Biochemist: The target is a bacterial phosphoglycolate phosphatase.

Target sequence: MRFEGVIFDLDGTLADTLEDLADSMNRVLALQGFPVHSYDAYRYFIGKGIKNLVAETLPPDKRSKEYVARSYELIIADYCKNYLVKTRLYDGIADLVNRLRGHGVKLAVFSNKPDDLTKRIVEALMGTESFEMVLGAQAGMPVKPDPVGALLISTHLGIAPGNILYLGDTDIDMMTANNAGMFAVGALWGFRTKDELLANGARAVIGHPLEMLQIMGI

Starting minibinder: NEKIEELREELFEKYRDYKKAVKEAKEFAKKHGTDSPEYKELDDEVDEKAEEVIEALKKVQKQ

The predicted pose of the binder on its target:
């Protein structure tokens, strides 16, 4: 199987963003007098976008439009200032990206995180020149698991979906890859378990980023 | 091949128009908020351009 391109998820795949997102959301919850959540719980809150994160972390009886809108504004303000406190690339990611580029593989990032924040994080951690395209959530367009964003990337790269490997760490990523006709690879170092990834259509799972080179035959 | 390149160029043009609309709506919202008829028109333009991108993408996908 010959892969000419790779799409990476950001949260839980390229970068360990869990604690900064959780810390920002927990500050917003605490400010409003609401219960906070453990880091383990955030493994399941993250991945469907920040608006979804807000909706799921608020108390069930405090999910009115007013509470969601207020909490969203508060977390965006907090997170825009605090997105790099604990956030780091996962071990092996920088090396993988360099090796893939050295083999002429075209790279892109695709995330449900707001587009500006996605670009800021990638720029800060790696520089956006490492990727042909960095795409976060697009206003007016559906988010993952809808394949539209992945297909935009496929078209931008000039690579058919069947020749693209999609690396992600959640069920949403596996569904996105399959909905786009791409080869789904599960990252075991991220937020979800091997069983969840396989149940949602992972074609392979890897425990360390450099294992991707074996899948690509390079 | 020549046909798919023309469709890709159309998609990229629609995407540039879309990004302009998004930028304009964001700049207006930052300065004036989102609670006005003027913002609603900008937001509607974003949705329209997004639909044009999706339709152009569908044409590419049929090739």
């Amino acid at each position: 199987m010959r892969f000419e391109g790779v799409i990476f998820d950001l949260d839980g795949t390229l970068a360990d963003t869990l604690e900064d997102l959780a810390d920002s959301m927990n500050r917003v919850l605490a400010l409003q007098g609401f219960p906070v959540h453990s880091y383990d719980a955030y493994r399941y809150f993250i991945g469907k976008g920040i608006k979804n994160l807000v909706a799921e972390t608020l108390p069930p009886d405090k999910r009115s439009k007013e509470y969601v809108a207020r909490s969203y504004e508060l977390i965006i303000a907090d997170y825009c200032k605090n997105y790099l406190v604990k956030t780091r690339l996962y071990d092996g990611i920088a090396d993988l990206v360099n090796r893939l580029r050295g083999h002429g593989v075209k790279l892109a990032v695709f995330s449900n995180k707001p587009d500006d924040l996605t670009k800021r994080i990638v720029e800060a951690l790696m520089g956006t020149e490492s990727f042909e395209m960095v795409l976060g959530a697009q206003a007016g367009m559906p988010v993952k698991p809808d394949p539209v964003g992945a297909l935009l990337i496929s078209t931008h790269l000039g690579i058919a979906p069947g020749n693209i490997l999609y690396l992600g760490d959640t069920d949403i990523d596996m569904m996105t890859a399959n909905n786009a006709g791409m080869f789904a690879v599960g990252a075991l170092w991220g937020f979800r378990t091997k069983d969840e990834l396989l149940a949602n259509g992972a074609r392979a799972v890897i425990g360390h980023p450099l294992e991707m080179l074996q899948i690509m035959g390079i | 091949n020549e046909k798919i390149e023309e469709l890709r160029e159309e998609l990229f043009e629609k995407y540039r128009d879309y990004k302009k609309a998004v930028k304009e709506a964001k700049e207006f919202a930052k300065k004036h908020g989102t609670d006005s008829p003027e913002y609603k028109e900008l937001d509607d333009e974003v949705d329209e351009k997004a639909e044009e991108v999706i339709e152009a993408l569908k044409k590419v996908q049929k090739q």

Structural biologist: All structures and outcomes here are computed predictions, not experimental measurements.

Biochemist: Is binding preserved, improved or reduced following R8L/V53L/L57Q in the binder?

Structural biologist: Greatly reduced, in the prediction. Originally, binder Arg8 hydrogen-bonds to the backbone of target Thr155, Val53 rests on target Met141, and Leu57 sits against target Val148, Leu151 and Leu152. The candidate has no reliable placement. Losing that hydrogen bond and putting polar glutamine on a greasy patch may both contribute.

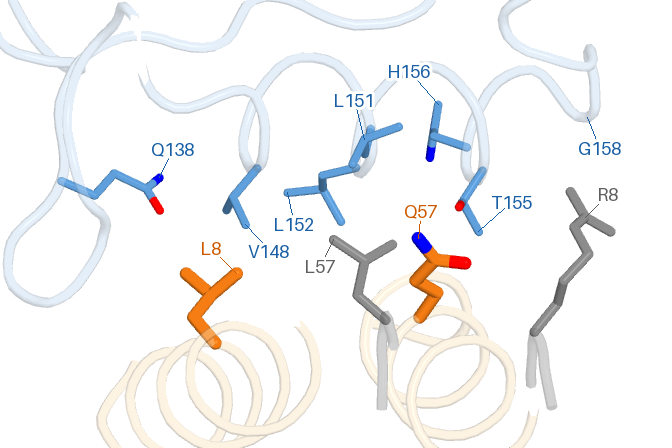
L57Q and R8L near target Val148, Leu151, Leu152 and Thr155, with old side chains gray, new ones orange and target residues blue. Here and below, any dashes link polar atoms that lie close in one sampled model; only those that persist from model to model count as bonds in the text.

Biochemist: Would Y18T/D47L/V53I be worth keeping?

Structural biologist: No, predicted binding declines steeply, with no clear pose. Binder Tyr18 covers target Ala139 and Met141 and hydrogen-bonds to the Ala139 backbone, and threonine may be too short to replace it. But Val53 also meets target Met141, and Asp47 grazes target Gly140, so the cause is unresolved.

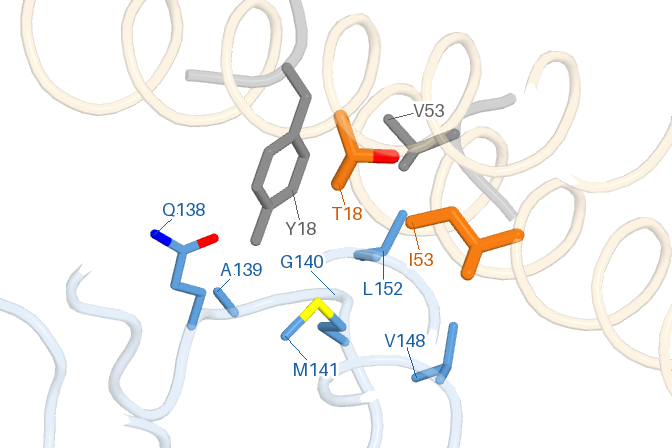
Y18T and V53I beside target Ala139, Gly140 and Met141.

Biochemist: Would Y15W/K19F/V53A disrupt binding?

Structural biologist: Yes, modelled binding is badly disrupted, and no dependable complex emerges. In the binder's first helix, Tyr15 hydrogen-bonds to target Gln138 and Lys19 forms a salt bridge with target Asp115. The edits remove that hydroxyl and that charge, while Ala53 offers target Met141 less surface. Any of these could matter.

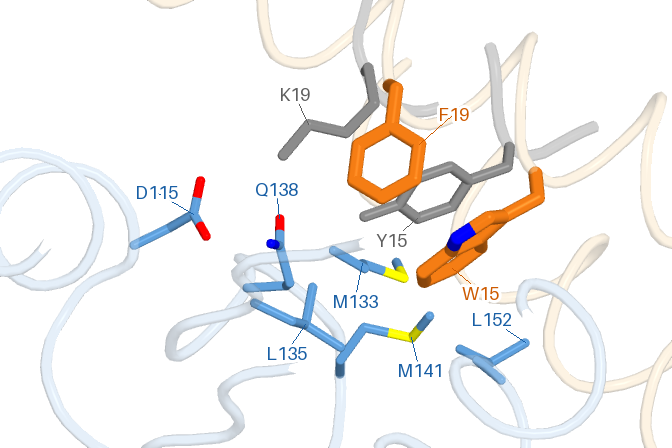
Y15W and K19F with target Asp115 and Gln138.

Biochemist: With I4L/Y18F, is binding tightened or loosened?

Structural biologist: Tightened, by the look of the prediction, so this becomes the running best. Binder Phe18 gives up the hydrogen bond to target Ala139 but still lies against Ala139 and Met141, and now Gln138 too. That suggests this target loop needs the ring more than the hydroxyl. Binder position 4 makes no lasting contact either way, though its contribution cannot be excluded.

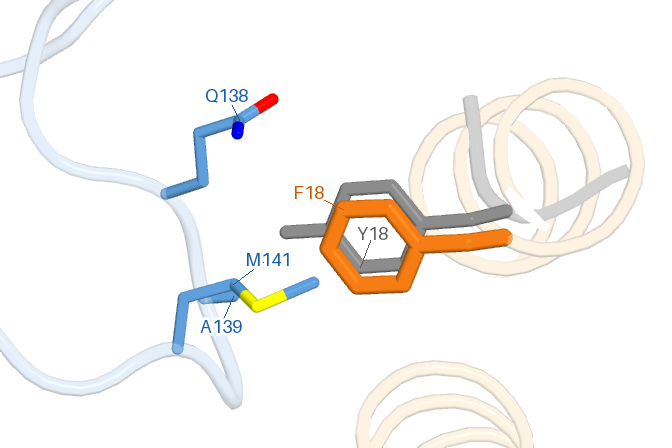
Y18F against target Gln138, Ala139 and Met141.

Biochemist: Would swapping the running best for the Y15N/F18I/A50E variant improve our hit?

Structural biologist: No, a major predicted setback, with no trustworthy pose. The binder loses two rings facing the target loop around Gln138. On its second helix, Ala50 lies close against target Gly140 and Met141, where a charged glutamate may be hard to bury.

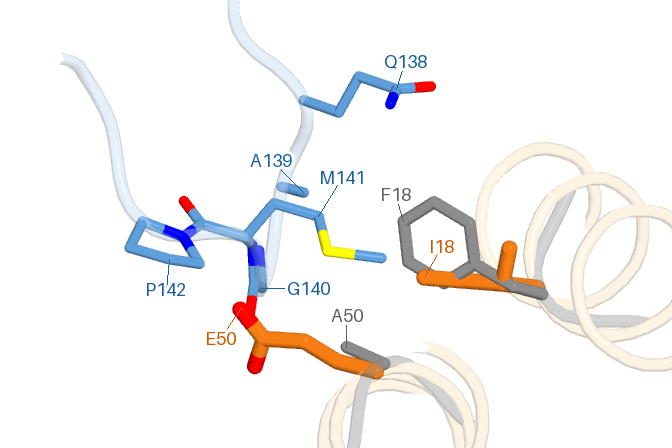
F18I and A50E, overlaid on the earlier pose, near target Gln138, Gly140 and Met141.

Biochemist: Would K19V/V22L be a gain or a loss?

Structural biologist: A large computed loss, leaving the binder's position uncertain. Its Lys19 pairs with target Asp115 and hydrogen-bonds to target Gln138, neither of which a valine side chain can do. Binder Val22 only brushes target Ala139. That makes the lysine edit the likelier cause, although the pair does not isolate it.

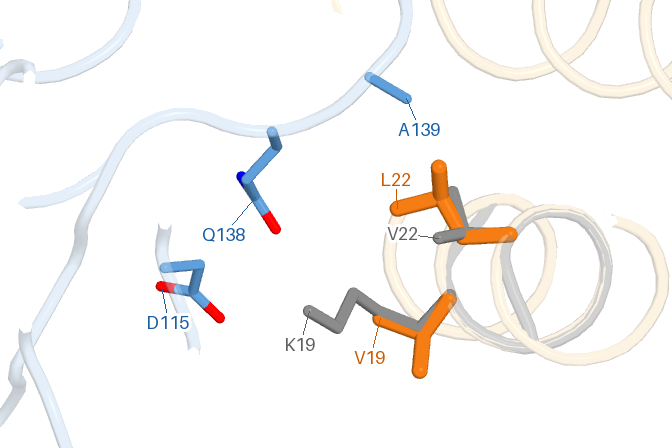
K19V and V22L, overlaid on the earlier pose, near target Asp115, Gln138 and Ala139.

Biochemist: Does F18Y/E24D/A50I preserve, improve or reduce binding?

Structural biologist: Predicted binding is preserved, and the running best stays. Binder Tyr18 regains its hydrogen bond to target Ala139, Ile50 covers target Gly140 and Met141 as alanine does, and position 24 stays off the interface. Elsewhere, binder Gln61 loses a hydrogen bond to target Thr155, so gains and losses may cancel.

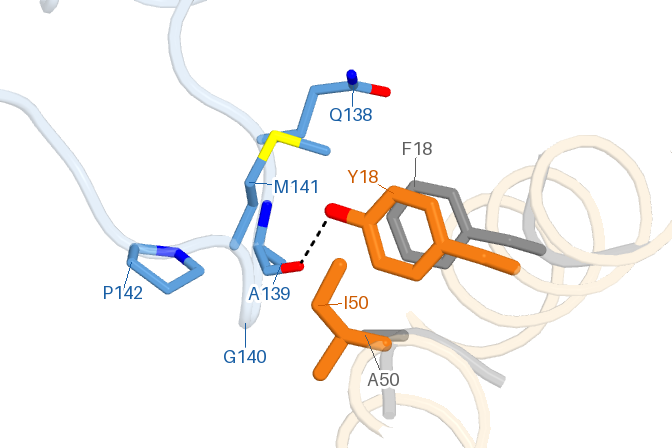
F18Y and A50I with target Ala139, Gly140 and Met141.

Biochemist: If L57F/Q61S were adopted, would it be worth keeping?

Structural biologist: No, binding is expected to fall sharply, and the candidate finds no convincing fit. Binder Leu57 nestles against Val148, Leu151 and Leu152 on a target helix, where phenylalanine may be the wrong shape. Serine probably lacks the reach of binder Gln61, which contacts target Leu151 and Thr155.

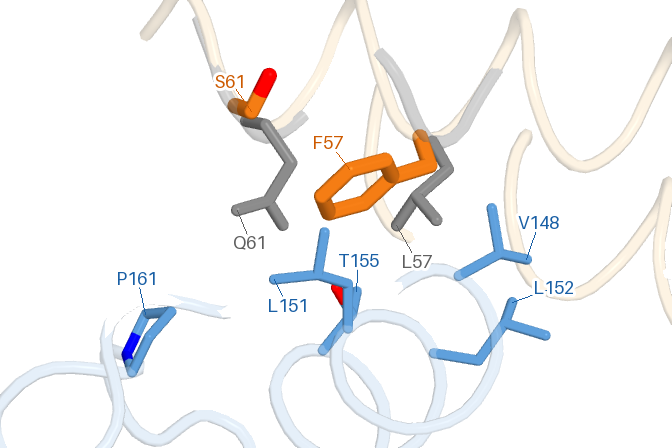
L57F and Q61S, overlaid on the earlier pose, near target Leu151, Leu152 and Thr155.

Biochemist: Would L11V/D47N/L57R disrupt binding?

Structural biologist: Yes, severely in the model, and the binder sits differently. Its residue 57 leaves the hydrophobic patch and, as arginine, forms a salt bridge with target Asp115. Binder residue 11 moves from target Leu152 and Thr155 to Gly140 and Met141, while Asn47 skims target Thr155. A new salt bridge does not guarantee a better interface.

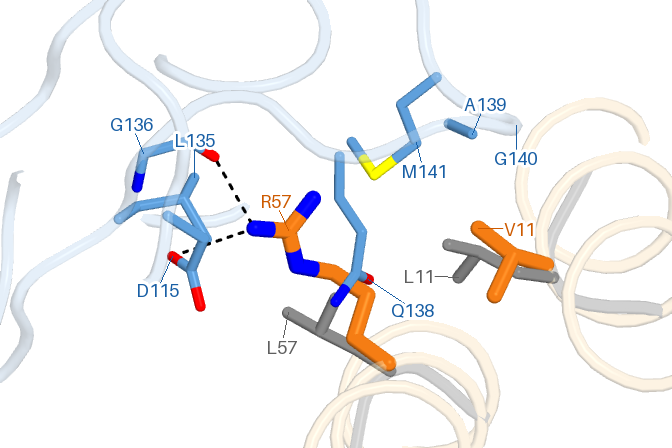
L57R and L11V, with the old binder overlaid on the new pose, near target Asp115, Gly140 and Met141.

Biochemist: Does L57M/V60M tighten or loosen binding?

Structural biologist: It loosens predicted binding considerably, with no settled pose. Binder Val60 hardly reaches target Thr155, whereas Leu57 is well seated on the target helix. Both replacements are hydrophobic, so greasiness alone seems insufficient; methionine's length or flexibility may be the trouble.

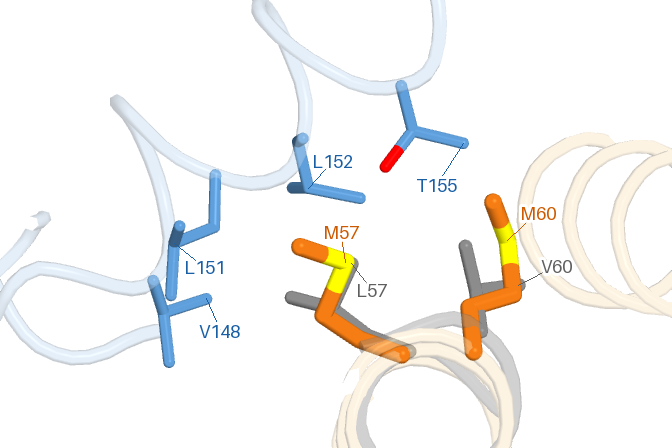
L57M and V60M, overlaid on the earlier pose, near target Val148, Leu152 and Thr155.

Biochemist: Would moving to V22L/K49R/A50G improve our hit?

Structural biologist: Yes, a predicted improvement, and all three edits carry forward. Binder Gly50 only grazes target Gly140 and Met141, Leu22 lightly touches target Gln138 and Ala139, and position 49 still has no stable partner. Binder Phe18 gains contact with target Gly140, while Val46 leaves target Ala139. Removing alanine's methyl may let the loop settle against the ring, but the contacts do not clearly explain the gain.

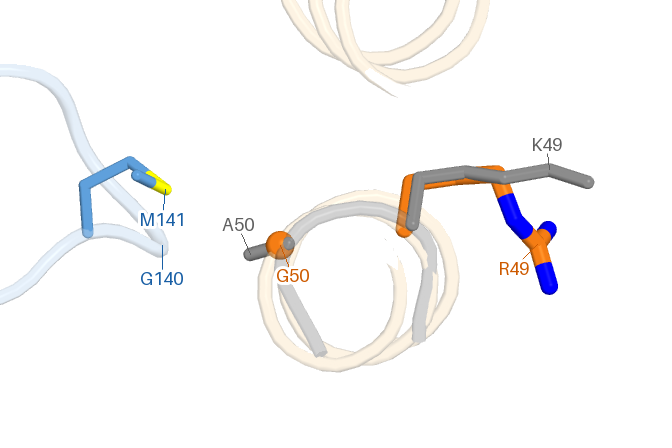
A50G and K49R with target Gly140 and Met141.

Biochemist: Would E9K/L11A/F12M be a gain or a loss?

Structural biologist: A computed gain, making this the running best. Binder Met12 keeps phenylalanine's contacts with target Leu152, Thr155 and His156, Ala11 largely withdraws from that helix, and position 9 stays out of contact. Binder Arg8 switches its hydrogen bond from the backbone of target Thr155 to that of Gly158, and Tyr15 gains target Met133. However, Phe18 loses target Ala139 and Lys19 loses its bridge to target Asp115. Slimmer side chains may let the first helix reseat, though no single edit can take the credit.

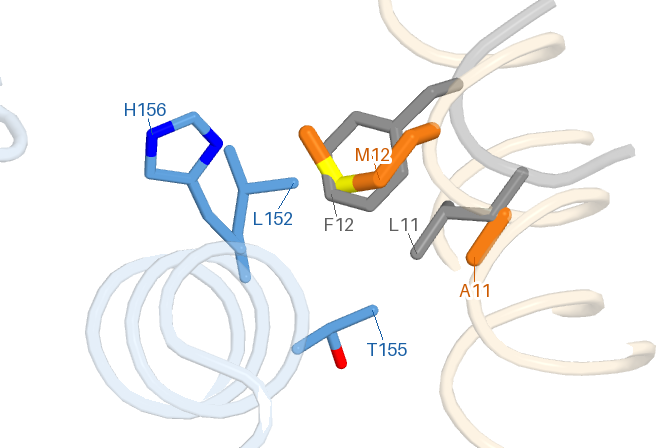
F12M and L11A beside target Leu152, Thr155 and His156.

Biochemist: Following Y15H/F18L/I54T, is binding preserved, improved or reduced?

Structural biologist: Reduced, according to the model. Binder His15 still hydrogen-bonds to target Gln138 but no longer reaches Met133. Leu18 retains only target Met141, and Thr54 keeps target Val148 while losing Pro142. The smaller side chains seem to cover the loop less well, despite some new contacts elsewhere.

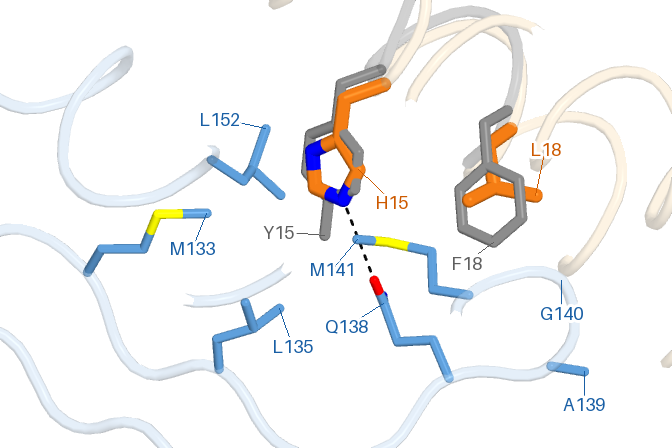
Y15H and F18L with target Met133, Gln138, Met141 and Leu152.

Biochemist: Is R8V/F18K/V53S worth adopting?

Structural biologist: No, computed binding drops heavily, and the pose is undetermined. Valine cannot reproduce binder Arg8's hydrogen bond to target Gly158. Binder Phe18 and Val53 both lie against target Met141, and charged or polar replacements probably make poor neighbours for its nonpolar side chain.

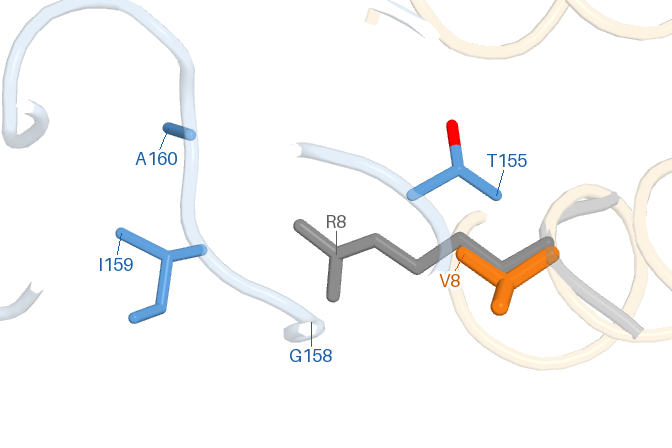
R8V, overlaid on the earlier pose, near target Thr155 and Gly158.

Biochemist: Would R8L/L57F/Q61N disrupt binding?

Structural biologist: Yes, predicted binding suffers badly, and the pose shifts. Binder Leu8 touches target Thr155 but lacks the hydrogen bond to Gly158. Phe57 and Asn61 still meet the target helix, yet Met12 loses target Leu152 and His156, and Tyr15 loses target Met133. Accommodating these edits appears to cost packing along the binder's first helix.

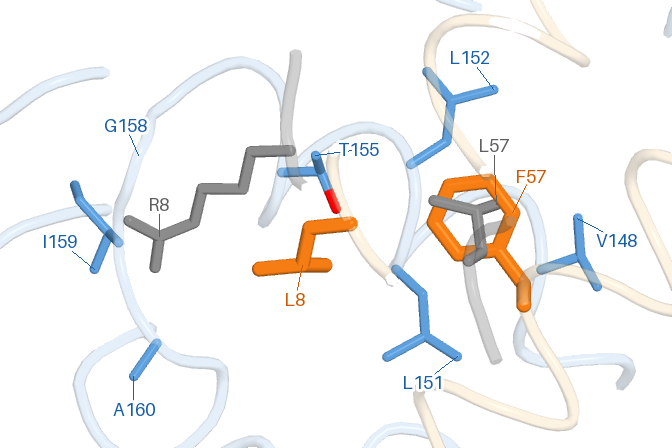
L57F and R8L with target Val148, Leu152, Thr155 and Gly158.

Biochemist: With Y15V/K19M/L22K, is binding tighter or looser?

Structural biologist: Much looser in the prediction, with no credible placement. Binder Tyr15 spans target Met133, Gln138 and Leu152, which valine is unlikely to manage. Lys22 also puts a charge where leucine rests on target Gln138. Binder Lys19 makes only glancing contact in the running best, so its replacement may matter less.

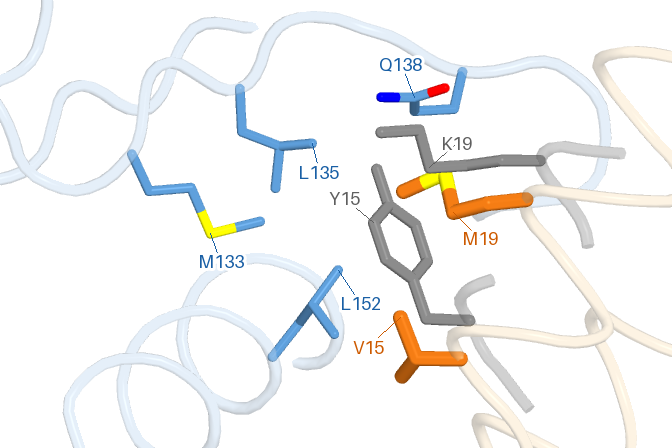
Y15V and K19M near target Met133, Gln138 and Leu152.

Biochemist: Would trading the running best for K26Y/L57T/Q61W improve our hit?

Structural biologist: No, a modelled setback. Binder Trp61 spreads well beyond glutamine's contact with target Leu151, hydrogen-bonding to that residue's backbone and to target Ser154 and Thr155. Thr57 meets the hydrophobic patch, Tyr26 loses a faint contact with target Asp116, and Arg8's hydrogen bond returns to target Thr155. The richer contacts do not explain the decline, though burying polar threonine might be costly.

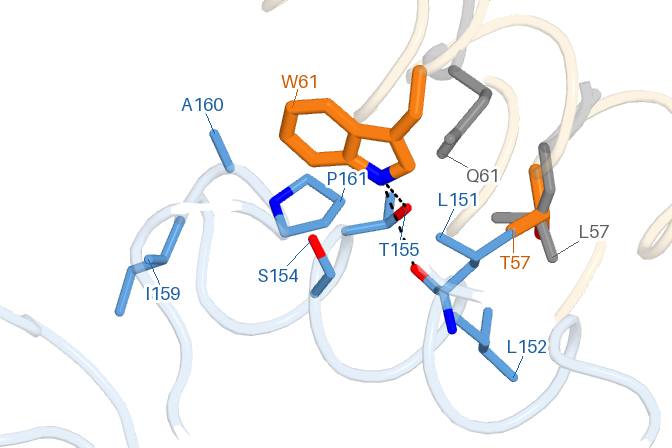
Q61W and L57T with target Leu151, Leu152, Ser154 and Thr155.

Biochemist: Would L57A/V60E be a gain or a loss?

Structural biologist: A heavy predicted loss, without a well-defined complex. Alanine removes most of the side chain that binder Leu57 sets against target Leu152 and Thr155, and Glu60 adds a charge at the edge of that patch. Either could undermine the packing.

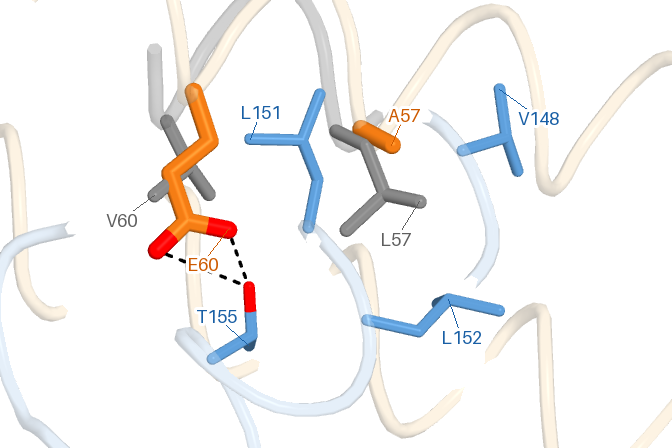
L57A and V60E near target Val148, Leu151, Leu152 and Thr155.

Biochemist: Which design comes out best overall?

Structural biologist: The one carrying I4L/E9K/L11A/F12M/Y18F/V22L/K49R/A50G. It is predicted to bind far better than the start, with a confidently modelled interface.

Final sequence: NEKLEELRKEAMEKYRDFKKALKEAKEFAKKHGTDSPEYKELDDEVDERGEEVIEALKKVQKQ

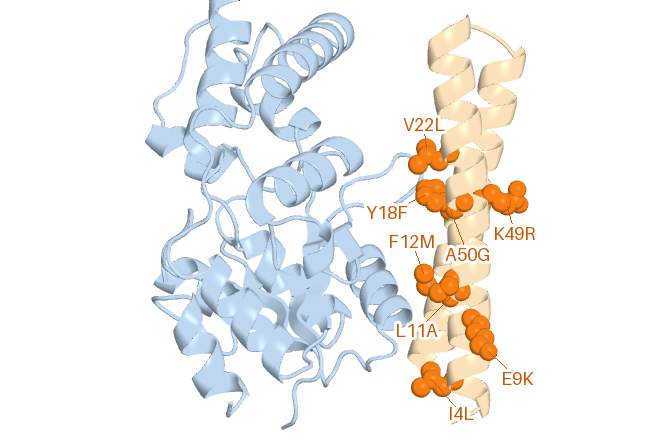
The whole final complex, with the target pale blue, the binder pale orange and side chains that differ from the start as orange spheres.

Biochemist: What does this target want from a binder?

Structural biologist: The predictions favor closely fitted, mostly hydrophobic coverage of two target features: the loop from Gln138 to Pro142 and the helix from Val148 to His156.

On the binder's first helix, they favor an aromatic ring at 18 against the loop, and tyrosine at 15, which bridges both features and hydrogen-bonds to target Gln138. Methionine at 12, alongside a small residue at 11, suits the target helix. Arginine at 8 reaches the target backbone just beyond it, and leucine at 22 borders the loop.

On the binder's second helix, they favor Val53 against target Met141, Ile54 against target Pro142 and Val148, Leu57 against target Leu152 and Thr155, and Gln61 beside target Leu151. Binder position 50 accepts glycine, alanine or isoleucine in the settings tried.

They disfavor replacing the binder's rings at 15 and 18 with smaller side chains, putting charge into the hydrophobic contacts, and changing Arg8, Lys19, Val53 or Leu57, even conservatively for the last two. Those edits always come with others, so each warning is an inference. Above all, the predictions favor keeping both binder helices seated together over adding contacts at any one position.